The binder, a nanobody, covers a mostly helical surface of an OmpA-like domain-containing protein from Oceanospirillales, where acidic side chains lie beside hydrophobic ones. All structures here are computed, and every verdict on binding rests on a prediction rather than a measurement.

Target: MSSQHGPDRHRWLISYADYMTLLCAFFIMLYSVELLDENQYKAVQEALDGMFTTSSQQLLPQPESATTVLEDNNGMMPLYQTITQQLQVFIDSNELIIEQEGEWVKIRIKADTLFPAGGWEISDEMMDIIEKLAITIRPIPNEINIAGHTDDVPISTESIVSNWDLSALRAVAVVRAFELFGIAPQRMAAMGFSYHQPIFPNNSDEHRLANRRVEILIKQGTINQPWAREENIE

Starting binder: QVQLVETGGGLVQPGGSLRLSCTASGFTKRIYVMTWYRQAPGKQRELVAVISRSDIVYNYTDSVRGRFTISRDNTKNMVYLQMNSLKPEDTAVYYCNVYYRDSWGQGTQVTVSS

Folding the sequences together gives this model.
Amino acid sequence: MSSQHGPDRHRWLISYADYMTLLCAFFIMLYSVELLDENQYKAVQEALDGMFTTSSQQLLPQPESATTVLEDNNGMMPLYQTITQQLQVFIDSNELIIEQEGEWVKIRIKADTLFPAGGWEISDEMMDIIEKLAITIRPIPNEINIAGHTDDVPISTESIVSNWDLSALRAVAVVRAFELFGIAPQRMAAMGFSYHQPIFPNNSDEHRLANRRVEILIKQGTINQPWAREENIE
Amino acid sequence: QVQLVETGGGLVQPGGSLRLSCTASGFTKRIYVMTWYRQAPGKQRELVAVISRSDIVYNYTDSVRGRFTISRDNTKNMVYLQMNSLKPEDTAVYYCNVYYRDSWGQGTQVTVSS
């Protein structure tokens, strides 16, 4: 990087700094690829059909995908394990299902379990599950999205005019219960998807039952120990 | 069919204490969540405290924290609100409720005045 008579020294220093910046970025990218090499080949296969459909966010695995690919990394595993362990009784009784999906921990509860037919009020029997969920997730700072889903059977009543309304109201019911159980409202969002995000095609009673659900989505951003977070609890 | 009856209100001097009671009748199922609300004249009803069936307490507002204590008797379906160090701003009609119900009782008047 010393004196050269070509362009001159000042151009060499600028190019060297730019080169070092590019080299650092390149090395960081190579390190990331090396960590993800075994698992990111599969992500690349999935992206091939959309490789130049241009979601530039898809050129590299999303942070959530990288976390998922690194699965042995304890960031996602402690949260998923903690939630699963505390809710094991409800998993064993088939009242809920817990999965990892990208950067989300997804807790799925059948709508027929939580609500009466065509209704959105949480049954007394299921408030125990909702309280336990709230206790489990209250000390964690993560974002929480609650998503309501229906099957494709139309609904229209005096108070519920569409599956959009029903799915949104069911999500709101869970948000309201979580707030009563001390979840900070700033962490939560309620979403209704009607029948447009089915797990299975709506072509059998079994599939429609599975599509009628509420999903509680906890975004994996930072895993905090419960004692690392201050809360107002009684 | 379900009835919620609030009792224990009255007139009390600042710094005094009252204990509110709520009797739930007409229930054939367990009541999981019981609550106390209050509504001051000209204001919206506000949540004061929540107690679950496992006696876990939630959502005391800052204005009542340390002064009000919610408790319940699950065998009798009763909920209580112990109110200490009462202030004039605590003057309101106090209502008990359950989470999933939109119906309200008459409430019980609490007046804090000299």
């Amino acid at each position: 990087m010393s004196s050269q008579h070509g362009p001159d020294r000042h151009r060499w220093l600028i190019s060297y700094a730019d080169y070092m910046t590019l080299l650092c970025a390149f090395f960081i990218m190579l390190y990331s690829v090396e960590l993800l090499d075994e698992n990111q080949y599969k992500a690349v296969q999935e992206a091939l059909d959309g490789m130049f459909t241009t979601s530039s966010q898809q050129l590299l695995p999303q942070p959530e995908s990288a976390t998922t690919v690194l699965e042995d990394n304890n960031g996602m595993m402690p949260l998923y394990q903690t939630i699963t362990q505390q809710l094991q009784v409800f998993i064993d009784s088939n009242e809920l299902i817990i999965e990892q999906e990208g950067e989300w921990v997804k807790i799925r509860i059948k709508a027929d379990t939580l609500f009466p037919a065509g209704g959105w009020e949480i049954s007394d029997e299921m408030m125990d599950i909702i309280e336990k969920l709230a206790i489990t997730i209250r000390p964690i700072p993560n974002e929480i999205n609650i998503a309501g889903h229906t099957d494709d059977v139309p609904i229209s009543t005096e108070s519920i005019v569409s599956n959009w309304d029903l799915s949104a109201l069911r999500a709101v019911a869970v948000v309201r219960a979580f707030e009563l159980f001390g979840i900070a409202p700033q962490r939560m969002a309620a979403m209704g998807f009607s029948y447009h995000q089915p797990i299975f095609p709506n072509n059998s009673d079994e599939h429609r039952l599975a599509n009628r659900r509420v999903e509680i989505l906890i975004k994996q951003g930072t895993i905090n120990q419960p004692w690392a977070r201050e809360e107002n609890i009684e | 069919q379900v009835q919620l009856v609030e009792t224990g209100g009255g007139l009390v001097q600042p710094g005094g204490s009252l204990r509110l009671s709520c009797t739930a009748s007409g229930f054939t199922k367990r009541i999981y969540v019981m609550t106390w609300y209050r509504q001051a004249p000209g204001k919206q009803r506000e949540l004061v405290a929540v107690i679950s069936r496992s006696d876990i307490v939630y959502n005391y507002t800052d204005s009542v924290r340390g002064r009000f204590t919610i408790s319940r008797d699950n065998t009798k379906n009763m909920v209580y609100l112990q109110m200490n160090s009462l202030k004039p701003e605590d003057t309101a009609v106090y209502y008990c409720n359950v989470y999933y119900r939109d119906s309200w009782g008459q409430g019980t008047q609490v007046t804090v005045s000299s």

Numbering is sequential along each chain, not by an antibody scheme. Initially, the binder's Y32, S52, S54 and Y58 hydrogen-bond to target E131, while its V33, L47 and Y99 meet the hydrophobic group of M127, L180 and F181. Each variant changes the running best, beginning with this design, and is compared with it.

Y100Q replaces a CDR3 tyrosine that packs against target D124. The change is predicted to make the nanobody bind better, and it is carried forward. Q100 rests against target E121, and binder Y58 gains contact with R138. A slimmer polar side chain may suit this acidic edge.

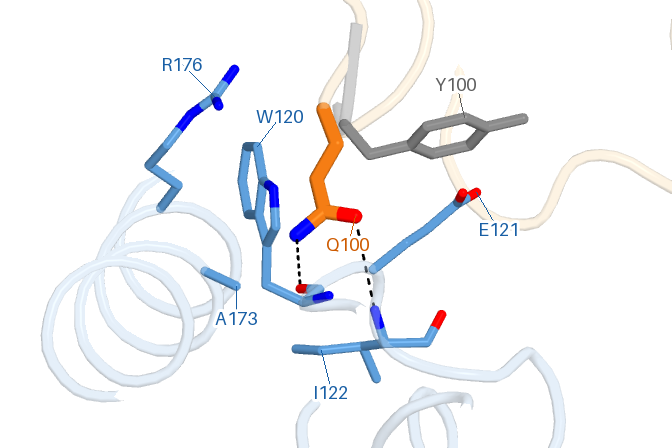
Y100Q near target E121 and I122, with the old side chain gray, the new one orange and target residues blue. In every panel, a dashed line is a polar contact in that particular model; only those that persist from model to model count as bonds in the text.

The next variant combines K29L in CDR1 with V57L and Y58T in CDR2. K29 grazes target D124, V57 has no stable contact, and Y58 bonds to E131 and lies against R138 and F181. In silico, the set should raise affinity greatly, and it becomes the running best. The pose shifts: L57 packs against E131, A134, I135, R138 and F181, the T58 backbone bonds to R138, and L29 makes no lasting contact. Binder Y32 loses several contacts while V33 and S52 gain some. Hydrophobic burial of L57 is a plausible cause, though this variant does not isolate it.

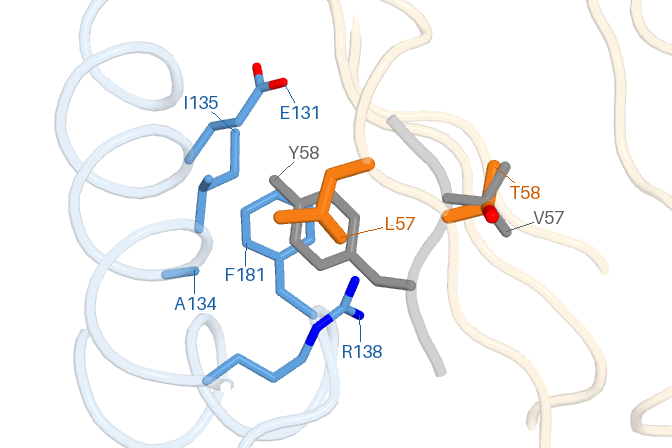
Y58T and V57L beside target E131, A134, I135, R138 and F181.

S52N, Y99I and Q100M alter a serine bonded to target E131, a tyrosine against M127 and L180, and a glutamine that now also bonds to the I122 backbone. Against the running best, the prediction is far worse. No reliable pose emerges, so the loss cannot be traced to one change.

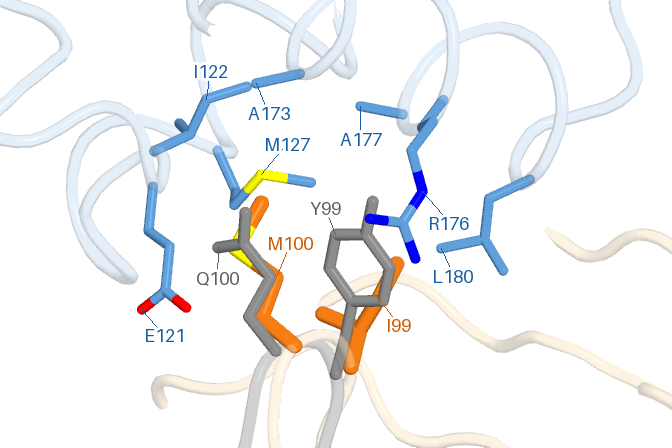
Q100M and Y99I near target E121, I122, M127 and L180.

N59T changes a CDR2 asparagine that bonds to the backbone of target L180 and touches F181 and G182. It makes predicted binding much weaker and leaves the pose uncertain. The shorter, branched threonine probably cannot reproduce the amide's hydrogen bond.

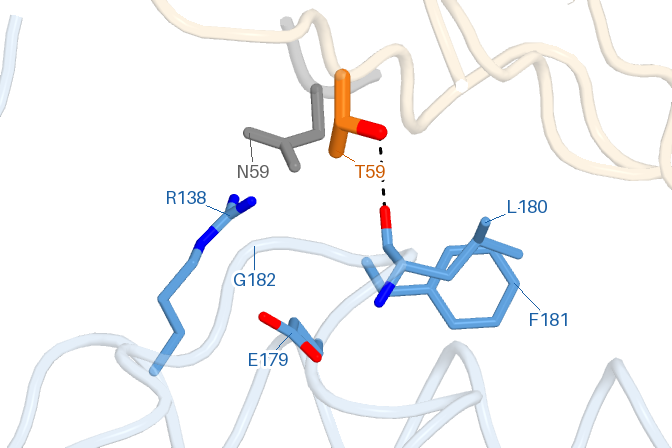
N59T beside target L180, F181 and G182.

R30Y, V50I and I56A come together. R30 has no stable contact, V50 packs against target L180, and I56 only brushes E131 and I135. In the model, the trio should lower affinity sharply. The binder cannot be placed with confidence; crowding by I50 is one possibility among several.

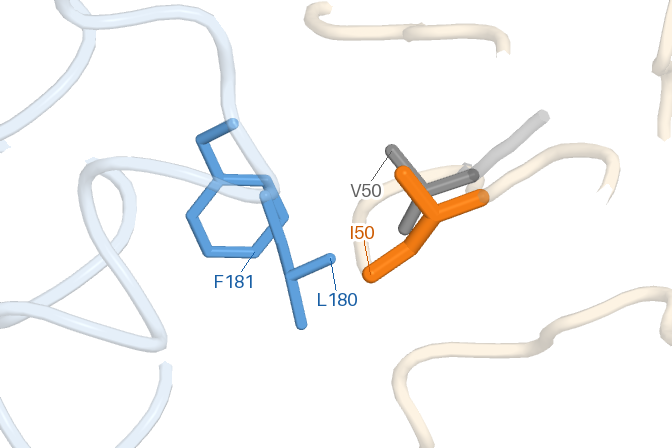
V50I next to target L180 and F181.

S52T, D55G and I56L all fall in CDR2, where S52 bonds to target E131 and touches F181, D55 has no lasting partner, and I56 is peripheral. The computed result is better than the running best, and all three are kept. T52 preserves the serine's contacts, G55 adds none, and L56 grazes E131. The contacts do not explain the gain, although removing a negative charge near an acidic surface could help.

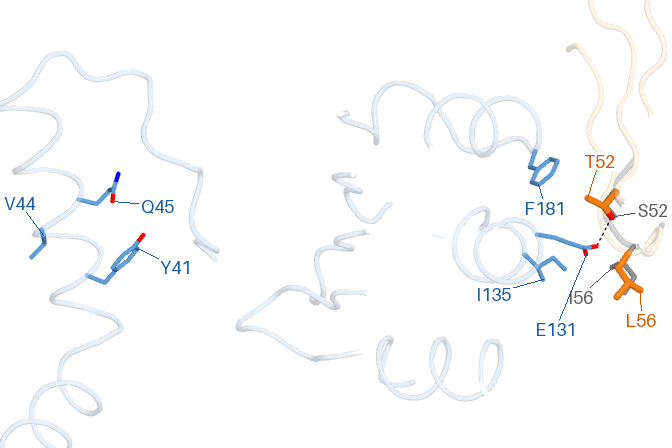
S52T and I56L with target E131, I135 and F181.

R53H, T58E and Q100H follow. R53 forms a salt bridge with target D128 and bonds to the backbone of D124 and E125; T58 bonds to R138, and Q100 holds E121 and I122. Together the changes are predicted to make binding far worse. H53 touches M127, D128 and E131, but has only a hydrogen bond to D128 in place of the arginine's network. E58 retains the backbone bond, and H100 loses contact. The losses at 53 and 100 are the likelier causes.

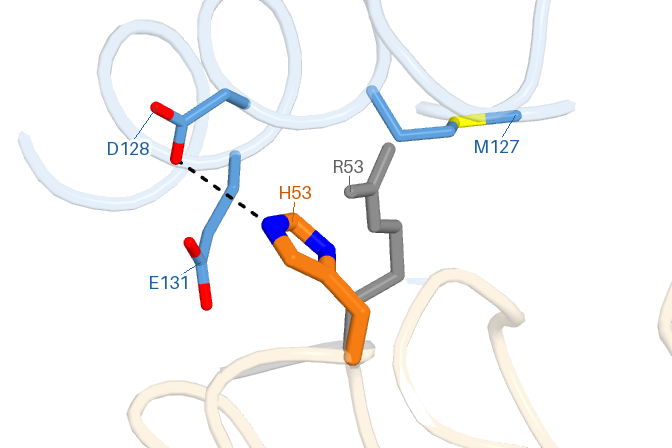
R53H beside target M127, D128 and E131.

T28L changes a CDR1 residue with no steady target contact. Computationally, it should leave affinity about the same, and it is not retained. Leucine also finds no partner, as expected outside the interface.

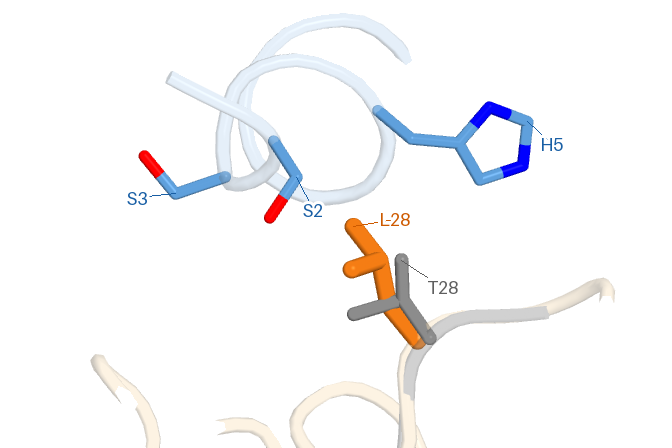
T28L with target S2, S3 and H5.

L57V shortens the leucine packed against target E131, A134, I135 and F181. Modelled binding is worse than for the running best. Valine no longer reaches A134, and the T58 bond to R138 and the N59 contact with G182 disappear. Leucine's extra reach appears to help seat this stretch of the binder, supporting its role in the earlier gain.

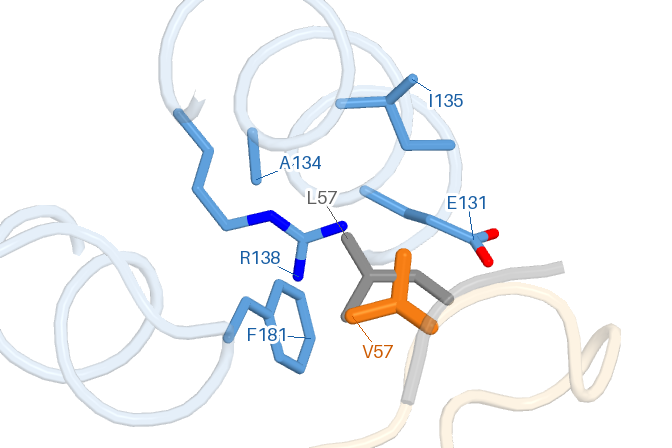
L57V among target E131, A134, I135, R138 and F181.

T52M replaces the threonine that bonds to target E131 and touches F181. The nanobody is predicted to bind much less well, with no dependable pose. Methionine lacks the hydroxyl and is probably too long for a site that accepts serine and threonine.

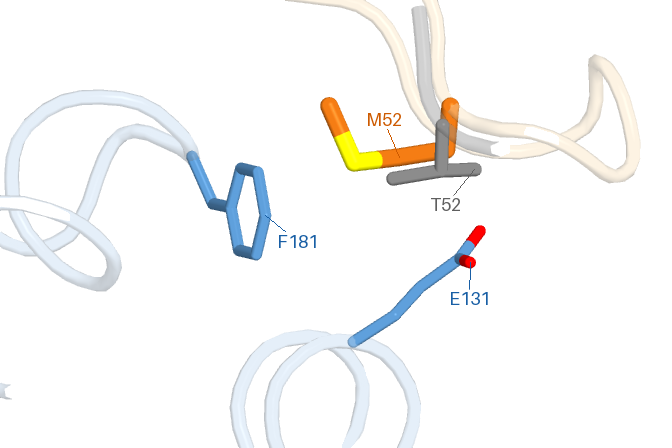
T52M beside target E131 and F181.

Y32H, L57Q and N59S change the tyrosine now resting on target D124, the leucine against A134 and I135, and the asparagine bonded to L180. In silico, they should reduce affinity greatly. The pose is unresolved. A polar group in the hydrophobic site at 57 and a shorter side chain at 59 could each contribute.

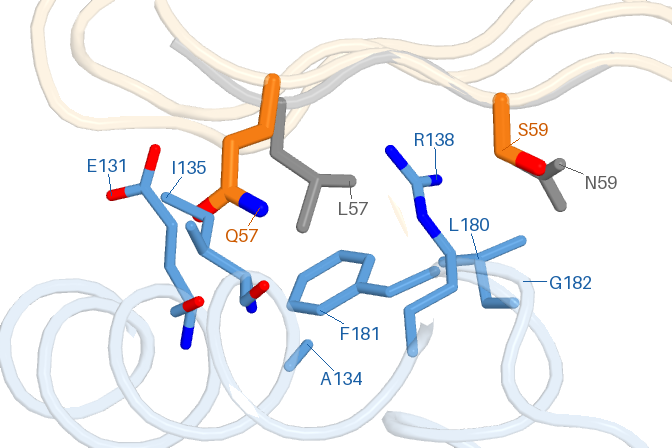
L57Q and N59S near target A134, I135, L180 and F181.

R53N, L57W and N59H replace the binder's partners for target D128, I135 and the L180 backbone, respectively. Relative to the running best, the prediction is far worse. No trustworthy pose is found, and the lost charge at 53 cannot be separated from the added bulk at 57 and 59.

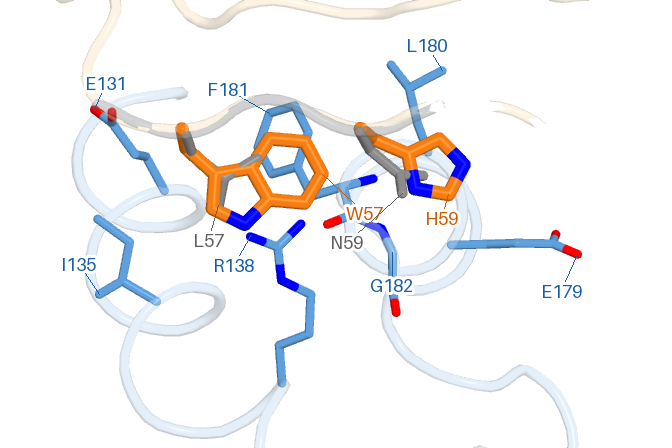
L57W and N59H near target I135, R138, L180 and F181.

Q100Y restores the original tyrosine in place of the glutamine that touches target E121 and bonds to I122. It makes predicted binding far poorer. Y100 only skims I122 and D124, and binder R53 loses its hold on E125. Glutamine's flexible amide seems better suited to reach this backbone than either ring tried here.

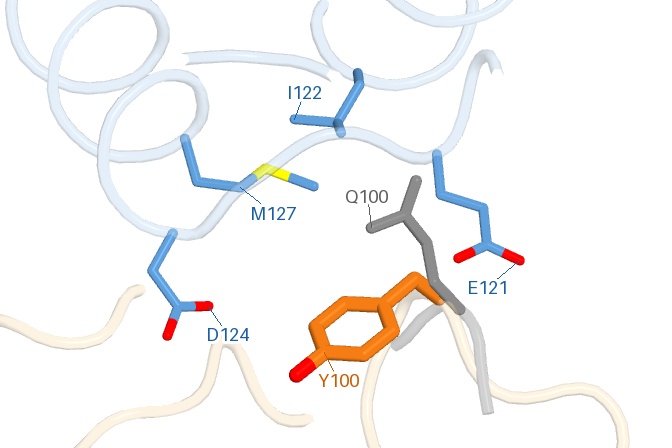
Q100Y near target E121, I122, D124 and M127.

Y99E replaces the CDR3 ring lying against target M127 and L180. By computation, it should lower affinity substantially. E99 keeps only L180; binder Q100 gains contacts with D124 and M127, while Y32 loses D124 and R53 loses E125. A carboxylate is probably a poor cover for hydrophobic residues on an already acidic surface.

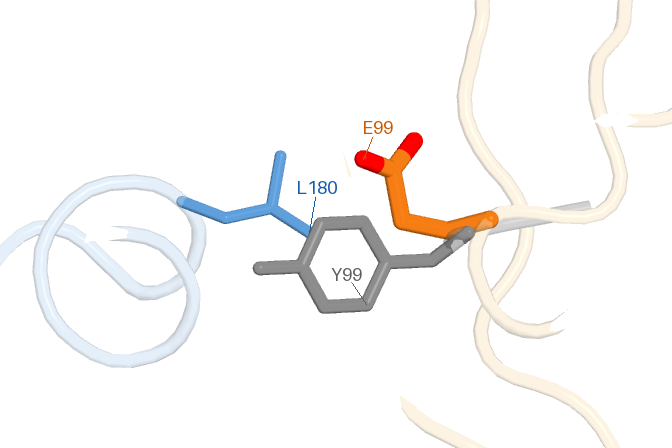
Y99E beside target L180.

L57W, on its own, enlarges the leucine that meets target E131, A134, I135 and F181. The modelled outcome is far worse than the running best, with no credible pose. Tryptophan thus suffices for a large loss, suggesting that this hydrophobic site has limited room.

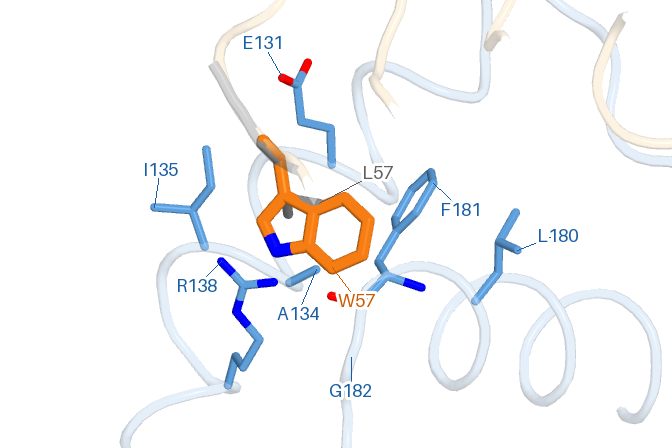
L57W among target E131, A134, I135, R138 and F181.

I31P, T52R and Y99F change an isoleucine that grazes target D124, the threonine bonded to E131, and the tyrosine on M127 and L180. The combination is predicted to weaken binding greatly, and the pose is indeterminate. Arginine may be too large at 52 despite its complementary charge, but proline's effect on CDR1 and the missing hydroxyl at 99 are not tested separately.

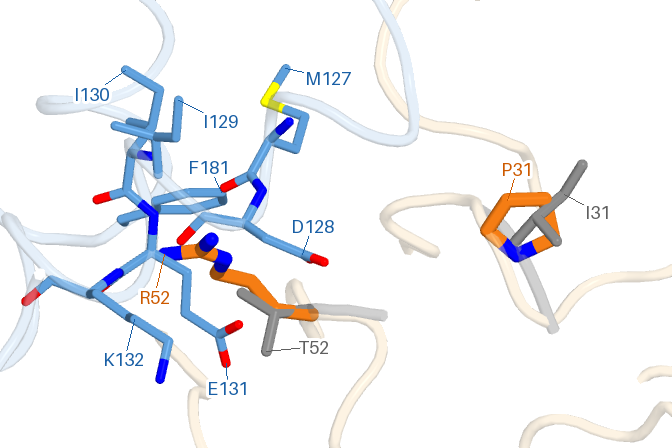
T52R and I31P near target M127, D128, E131 and F181.

The best design overall is the sixth variant, which carries K29L, S52T, D55G, I56L, V57L, Y58T and Y100Q. Its interface is modelled with confidence, and it is predicted to bind far better than the start.

Final binder: QVQLVETGGGLVQPGGSLRLSCTASGFTLRIYVMTWYRQAPGKQRELVAVITRSGLLTNYTDSVRGRFTISRDNTKNMVYLQMNSLKPEDTAVYYCNVYQRDSWGQGTQVTVSS

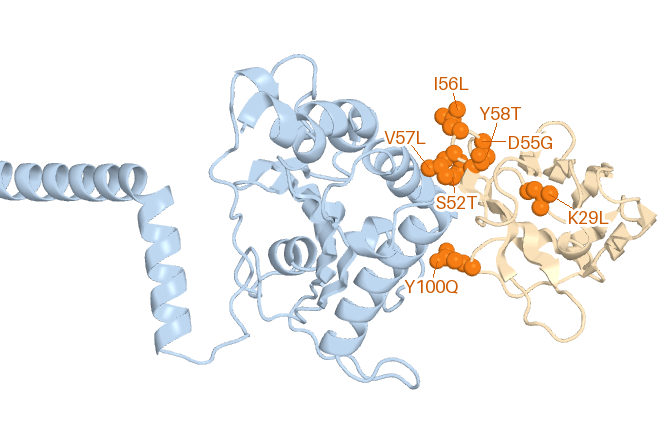
The final complex, with the target pale blue, the binder pale orange and side chains that differ from the start as orange spheres.

Against this target, the predictions favor hydrophobic cover at the centre with well-placed polar groups around it. Binder position 57 suits leucine, between valine and tryptophan in size, against target A134, I135 and F181. Y99, assisted by V33, L47 and V50, covers M127, L180 and F181. Target E131 is best met by small hydroxyl side chains, as at 52 and 54, and its acidic neighbours D128 and D124 pair with R53 and R101, though neither arginine is changed alone. The amides of N59 and Q100 suit the target backbone at L180 and I122. The predictions disfavor long side chains at 52, a large ring at 57, threonine at 59, an acid at 99 and tyrosine at 100.